Researcher: The target is a ParE-like toxin domain-containing protein from Verrucomicrobiota, possibly just one domain: MTIPSSGTQEFWQLYRALPLPVRMLARKNYALWSANAFHPSLHFKSIGKPNWSVRVGDHYRAVGKFTGDSFLWQWIGTHEDYNKRF

The starting nanobody, numbered sequentially along the chain, is: QVQLQESGGGLVQAGGSLRLSCAASEHNGRPLASGWFRQAPGKEREFVAAIYWVSGSTYYADSVKGRFTISRDNAKRTQYLQMSSLKPEDTAVYYCAAFVLEDTGGTYVLRRYWGQGTQVTVSS

Co-folded model of the target and the binder:
Amino acid sequence: MTIPSSGTQEFWQLYRALPLPVRMLARKNYALWSANAFHPSLHFKSIGKPNWSVRVGDHYRAVGKFTGDSFLWQWIGTHEDYNKRF
Amino acid sequence: QVQLQESGGGLVQAGGSLRLSCAASEHNGRPLASGWFRQAPGKEREFVAAIYWVSGSTYYADSVKGRFTISRDNAKRTQYLQMSSLKPEDTAVYYCAAFVLEDTGGTYVLRRYWGQGTQVTVSS
């Protein structure tokens, strides 16, 4: 089941600043998440209201929140920056 | 916990119609979506249709577009799958599903609940 989603301007700015291999991995993980948000490799979980995270490989994370029925991606970055911010 | 009860399955000839119903128990979670999945023998459970709580937007698998319609009656906590132009390949156990955001205090959990299934058999 597909969850409708979009990204904020900040999310896309952060995404474009990522290394190419990480951007490719993020696109792969988005395809998995879109098809099945329950896919175990994603670790899609609430990390404190209102935020939810997924893994982008071992070293990166993406963060967003539900807005009504859809999901809004707000941030993407390194696992280290994630730990400091969230 | 959400309990789901399907009804309306049965035997029908190709080209025929059936209407499936799914009643949900009362619960405190925030509904995100409801839907239908199906599983034919020897196959994995596959997505059929979904309806989203806030927007009312509907989504369908390509194999059923134009033939199946999902709807809901929120007052009865019931959703429906109207199936038309049925084909033998639609033969499966149909499962009602509910996707619910549950508040755990400091976080949320997205839960997926299933009904027990109702058999739909389409004869040629």

Modeller: All structures and binding outcomes here are computer predictions, not measurements.

Researcher: The first round is L110N/R112Y, both in CDR3. What happens?

Modeller: It underperforms the start in silico by a wide margin. Binder Leu110 rests against target Phe38 and Trp52, and binder Arg112 against Phe38. The variant has no reliable pose, but polar asparagine may suit that aromatic patch poorly.

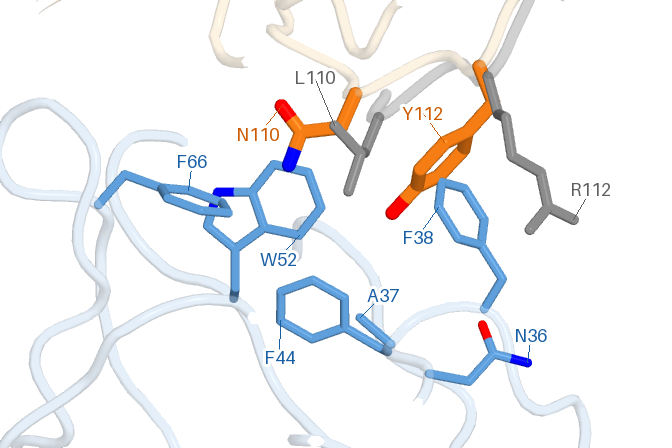
L110N/R112Y overlaid on the earlier pose near Phe38 and Trp52, with old side chains gray, new ones orange and target residues blue. Each close-up shows one of several predicted models, with close polar atoms joined by dashes; a bond that most other predictions lack is treated as absent in the text.

Researcher: What about Y52F/D103S, in CDR2 and CDR3?

Modeller: This falls far short of the start in silico, with no dependable pose. Binder Tyr52 touches target Met1, Pro4 and Asp69 and hydrogen-bonds to Thr2's backbone, while binder Asp103 forms a salt bridge with target Lys49. Losing either the hydroxyl or the charge could explain it.

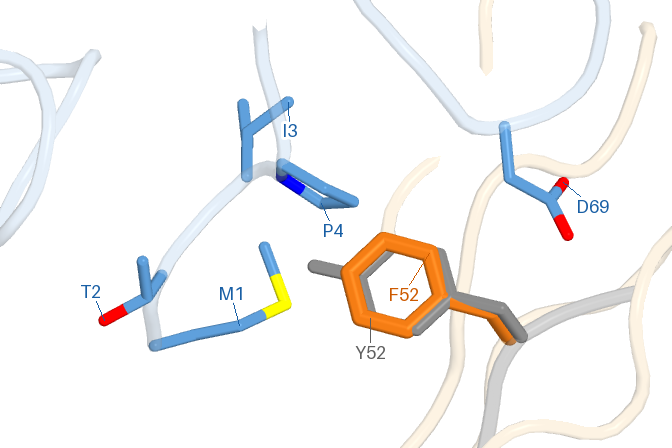
Y52F beside target Met1, Thr2, Pro4 and Asp69.

Researcher: And L101I/Y108E, in CDR3?

Modeller: It outperforms the start in silico and becomes the current lead. Like the tyrosine, binder Glu108 lies against target Lys49 and Trp52 and bonds through its backbone to Ser46, but it adds a hydrogen bond to Trp52. That bond, and a negative charge near lysine, may help. Binder Ile101 keeps target Phe66 but loses Trp52, and its share of the gain is unknown.

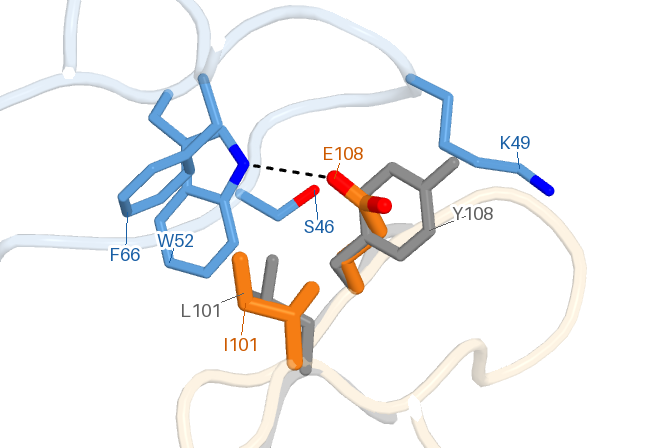
L101I/Y108E with target Ser46, Lys49, Trp52 and Phe66.

Researcher: How does Y52I/E108Y do?

Modeller: It underperforms the current lead heavily in silico, and its placement is uncertain. Isoleucine cannot make binder Tyr52's side-chain hydrogen bond, and restoring Tyr108 removes the glutamate that bonds to target Trp52.

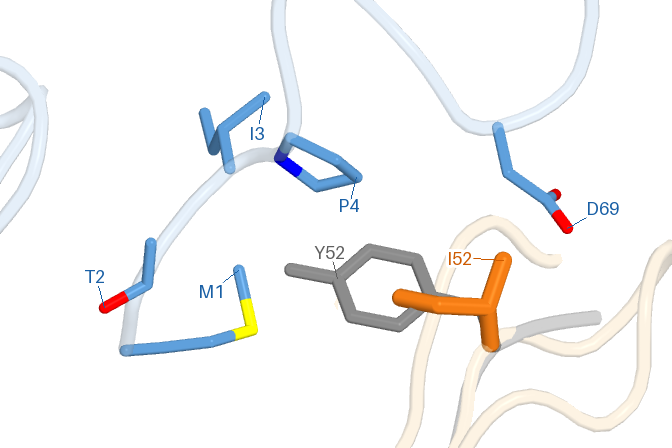
Y52I overlaid on the earlier pose near target Thr2, Pro4 and Asp69.

Researcher: Next is R30F/E108W, in CDR1 and CDR3.

Modeller: In silico it underperforms badly, with no trustworthy pose. Binder Arg30 donates a hydrogen bond to target Gly68's backbone, which a phenylalanine side chain cannot do. Tryptophan replaces binder Glu108's carboxylate with a bulky ring, so both sites plausibly lose polar partners.

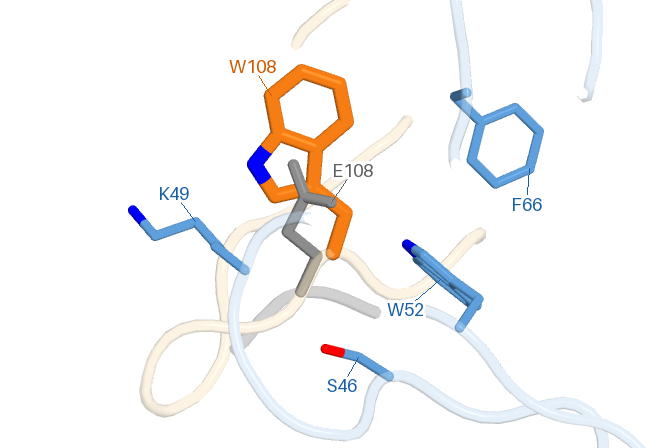
E108W overlaid on the earlier pose near target Ser46, Lys49 and Trp52.

Researcher: What does W53H/R112I give?

Modeller: A large drop in silico, and no settled pose. Binder Trp53, in CDR2, only grazes target Asp69, while binder Arg112 leans on Phe38. Isoleucine may lack the reach for that ring, but the contacts offer no firm explanation.

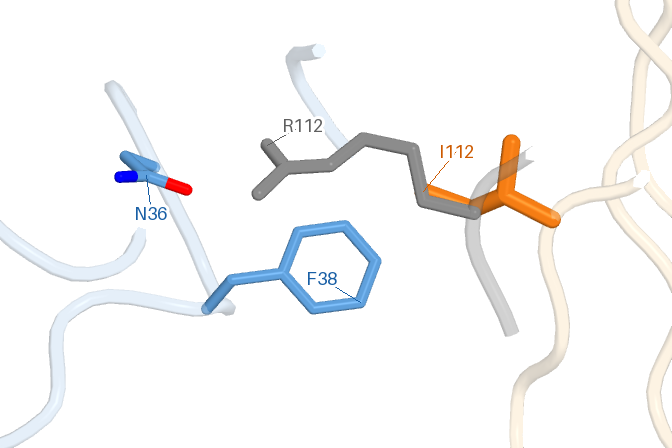
R112I near target Asn36 and Phe38.

Researcher: And F99M/G106P, in CDR3?

Modeller: The pair outperforms the current lead in silico and replaces it. Binder Met99 retains target Met1 and Phe38, and binder Pro106 retains the backbone hydrogen bond with Lys49. Elsewhere, binder Leu32, Val54 and Leu110 gain target Ile3, Gly68 and Phe44 respectively, while binder Tyr52 loses Met1. Flexible methionine may let the surfaces settle together, or proline may steady the loop.

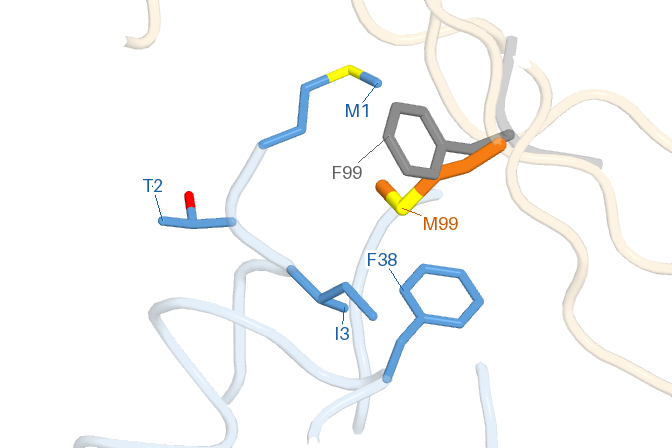
F99M among target Met1, Ile3 and Phe38.

Researcher: How about S34T/Y52E?

Modeller: It underperforms sharply in silico, and no pose is convincing. Binder Ser34, in CDR1, scarcely reaches target Met1. Glutamate removes binder Tyr52's ring from beside target Pro4 and could be repelled by Asp69.

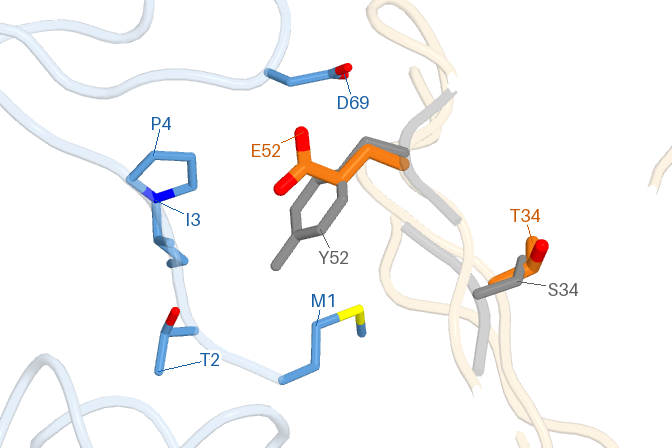
S34T/Y52E near target Met1, Pro4 and Asp69.

Researcher: What happens with L32K/Y52S?

Modeller: This lands far below the current lead in silico. Binder Lys32 gives up leucine's packing with target Ile3, Phe66 and Asp69, and bonds to Gly68's backbone as binder Arg30 lets go of it. Binder Ser52 keeps only Asp69, losing Thr2 and Pro4. Despite small gains elsewhere, the binder also covers target Met1 less, so lost nonpolar packing is a likely cost.

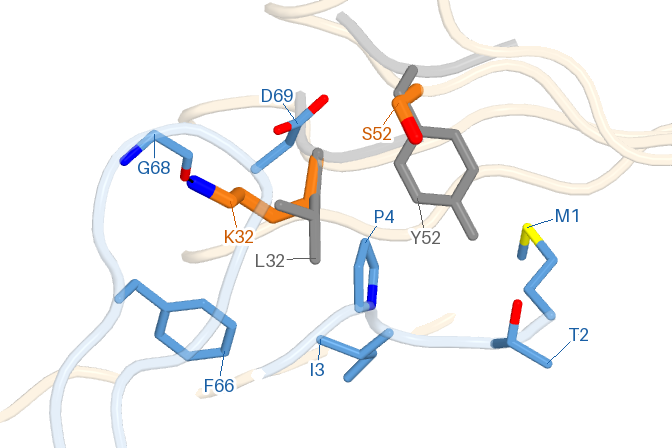
L32K/Y52S with target Thr2, Ile3, Pro4, Phe66, Gly68 and Asp69.

Researcher: And A97M/L110I, in CDR3?

Modeller: It greatly underperforms in silico. Binder Met97 reaches target Met1, which alanine hardly did, but binder Phe37 loses that contact. Binder Ile110 keeps target Phe38 and Trp52 while trading Phe44 for Phe66, and binder Leu32 and Val54 lose Ile3 and Gly68. Added bulk or altered branching may disturb the fit.

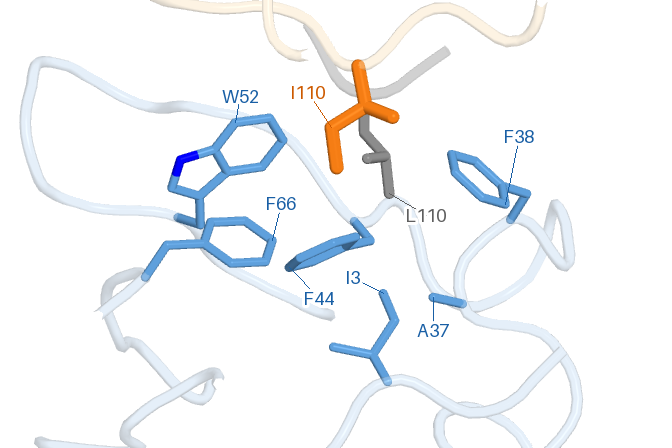
L110I among target Phe38, Phe44, Trp52 and Phe66.

Researcher: What about I101L/R112S?

Modeller: The current lead outperforms it in silico. Binder Leu101 regains target Trp52, and binder Ser112 still touches Phe38. However, binder Leu32 loses Ile3 and Asp69, and binder Phe47 loses Met1. Those losses may outweigh the gains, which include binder Met99 reaching Ile3.

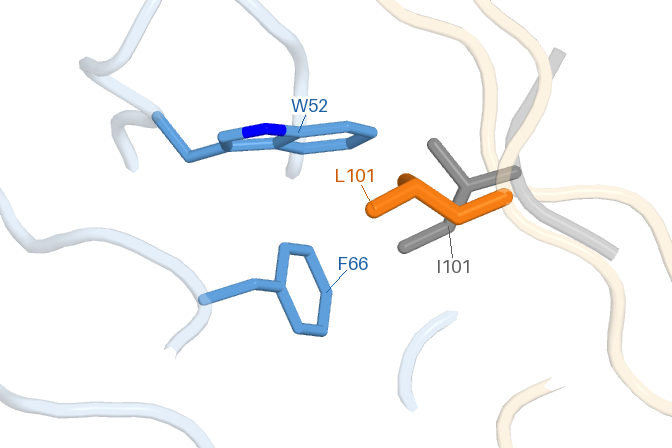
I101L beside target Trp52 and Phe66.

Researcher: Next comes S55G/M99L.

Modeller: That underperforms severely in silico, leaving no credible pose. Glycine removes the hydroxyl with which binder Ser55, in CDR2, bonds to target Asp69. Branched leucine may also fit between target Met1 and Phe38 less well than binder Met99.

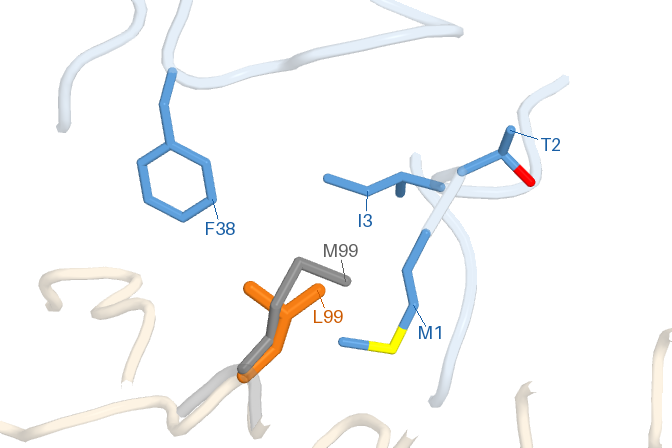
M99L overlaid on the earlier pose near target Met1 and Phe38.

Researcher: And S55K/P106G?

Modeller: In silico, it underperforms the current lead. Binder Lys55 keeps the backbone bond to target Asp69 but loses the side-chain one, and no salt bridge replaces it. Binder Gly106 still bonds with Lys49, though it may loosen the loop, and binder Leu32 loses Ile3.

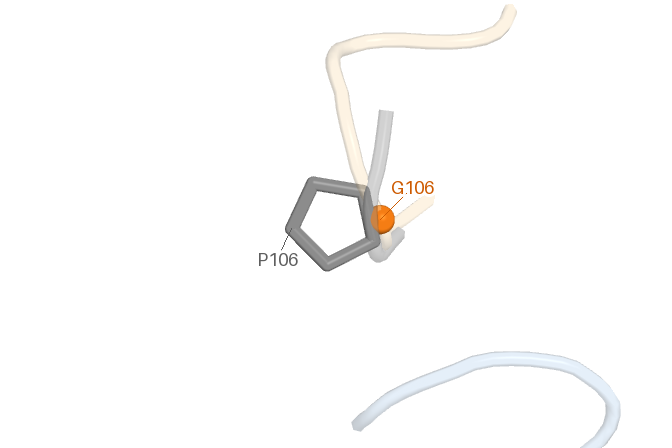
Close-up of P106G, with no target residue near enough to draw.

Researcher: How does L32P/V54A fare?

Modeller: It trails the current lead in silico. Binder Pro32 keeps target Asp69 but loses Ile3 and Phe66, while binder Ala54 and Arg30 both lose Gly68. New contacts from binder Tyr52 to Thr2 and Met99 to Ile3 apparently cannot offset the shorter side chains.

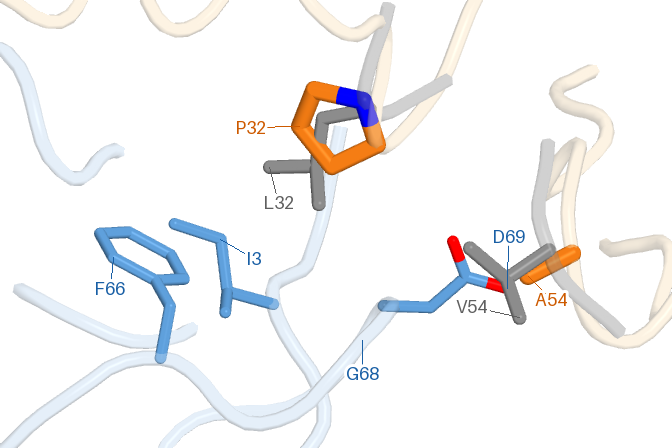
L32P/V54A near target Ile3, Phe66, Gly68 and Asp69.

Researcher: What about P31I/A33V, in CDR1?

Modeller: This outperforms in silico and becomes the current lead. Binder Val33 nestles against target Met1, which alanine only brushed, while binder Phe47 and Ala50 lose it. Valine may fit that methionine more snugly. Position 31 has no stable target contact before or after, though removing proline could reshape the loop.

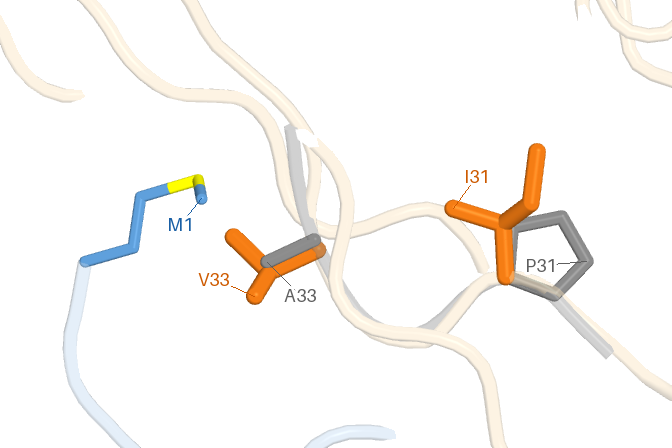
P31I/A33V with target Met1.

Researcher: And G35E/G56A, in CDR1 and CDR2?

Modeller: The variant underperforms in silico. Binder Glu35 touches target Met1 and hydrogen-bonds to its backbone. Met1 gains binder Phe47, Ala50 and Tyr52 but loses Phe37 and Met99. Binder Ala56, like the glycine, only skims target Asp69. Placing a charge in Met1's nonpolar surroundings may cost more than the bond returns.

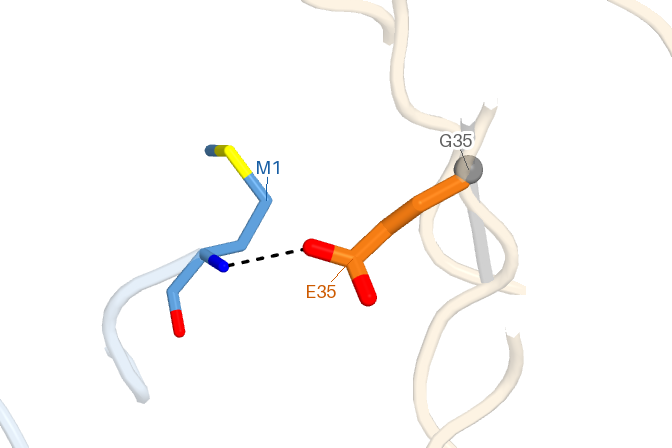
G35E beside target Met1.

Researcher: What does L32F/A97P do?

Modeller: It underperforms by a long way in silico. Binder Phe32 keeps target Phe66 and Asp69 but loses Ile3. Binder Val33 and Phe37 switch from target Met1 to Phe38, which binder Pro97 also touches. Met1 loses binder Met99 too, although it gains Phe47, suggesting its pocket is disrupted.

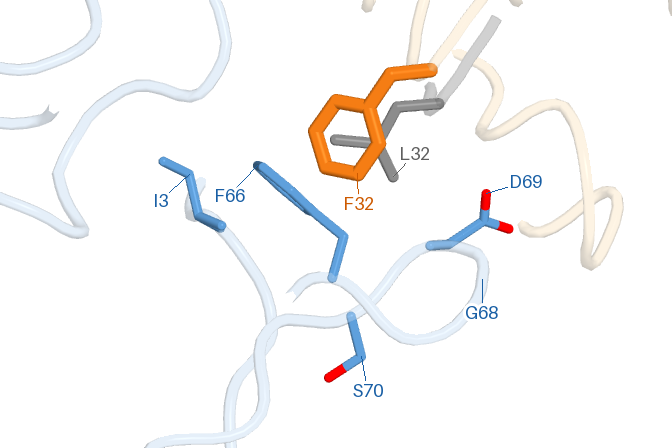
L32F near target Ile3, Phe66 and Asp69.

Researcher: Which design is best overall?

Modeller: The one carrying P31I/A33V/F99M/L101I/G106P/Y108E. It far outperforms the start in silico and has a confidently predicted interface: QVQLQESGGGLVQAGGSLRLSCAASEHNGRILVSGWFRQAPGKEREFVAAIYWVSGSTYYADSVKGRFTISRDNAKRTQYLQMSSLKPEDTAVYYCAAMVIEDTGPTEVLRRYWGQGTQVTVSS

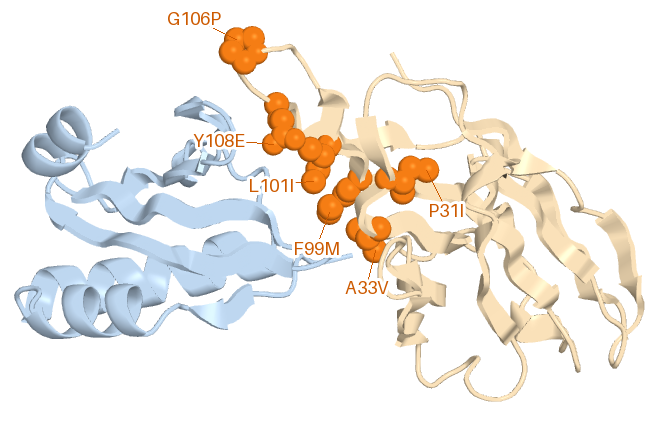
The final complex, with the target pale blue, the binder pale orange and side chains that differ from the start as orange spheres.

Researcher: What does this target want from a binder?

Modeller: The predictions favor nonpolar packing edged by hydrogen bonds, though the paired substitutions leave individual contributions uncertain. Binder Val33, framework Phe37 and Met99 surround target Met1. Binder Leu32 covers Ile3 and Phe66, Ile101 adds to Phe66, and Leu110 fits against Phe38, Phe44 and Trp52, with Arg112 also on Phe38.

On the polar side, they favor binder Arg30 for target Gly68's backbone, Tyr52's ring and hydroxyl for Pro4 and Thr2, and Val54 and Ser55 for Asp69. Around target Lys49 and Trp52, they favor acidic binder Asp103 and Glu108, with backbone bonds from Gly105 and Pro106.

They argue against replacing binder Leu32, Tyr52, Ser55, Leu110 or Arg112, and against crowding or charging the pocket around target Met1, even where that adds a contact.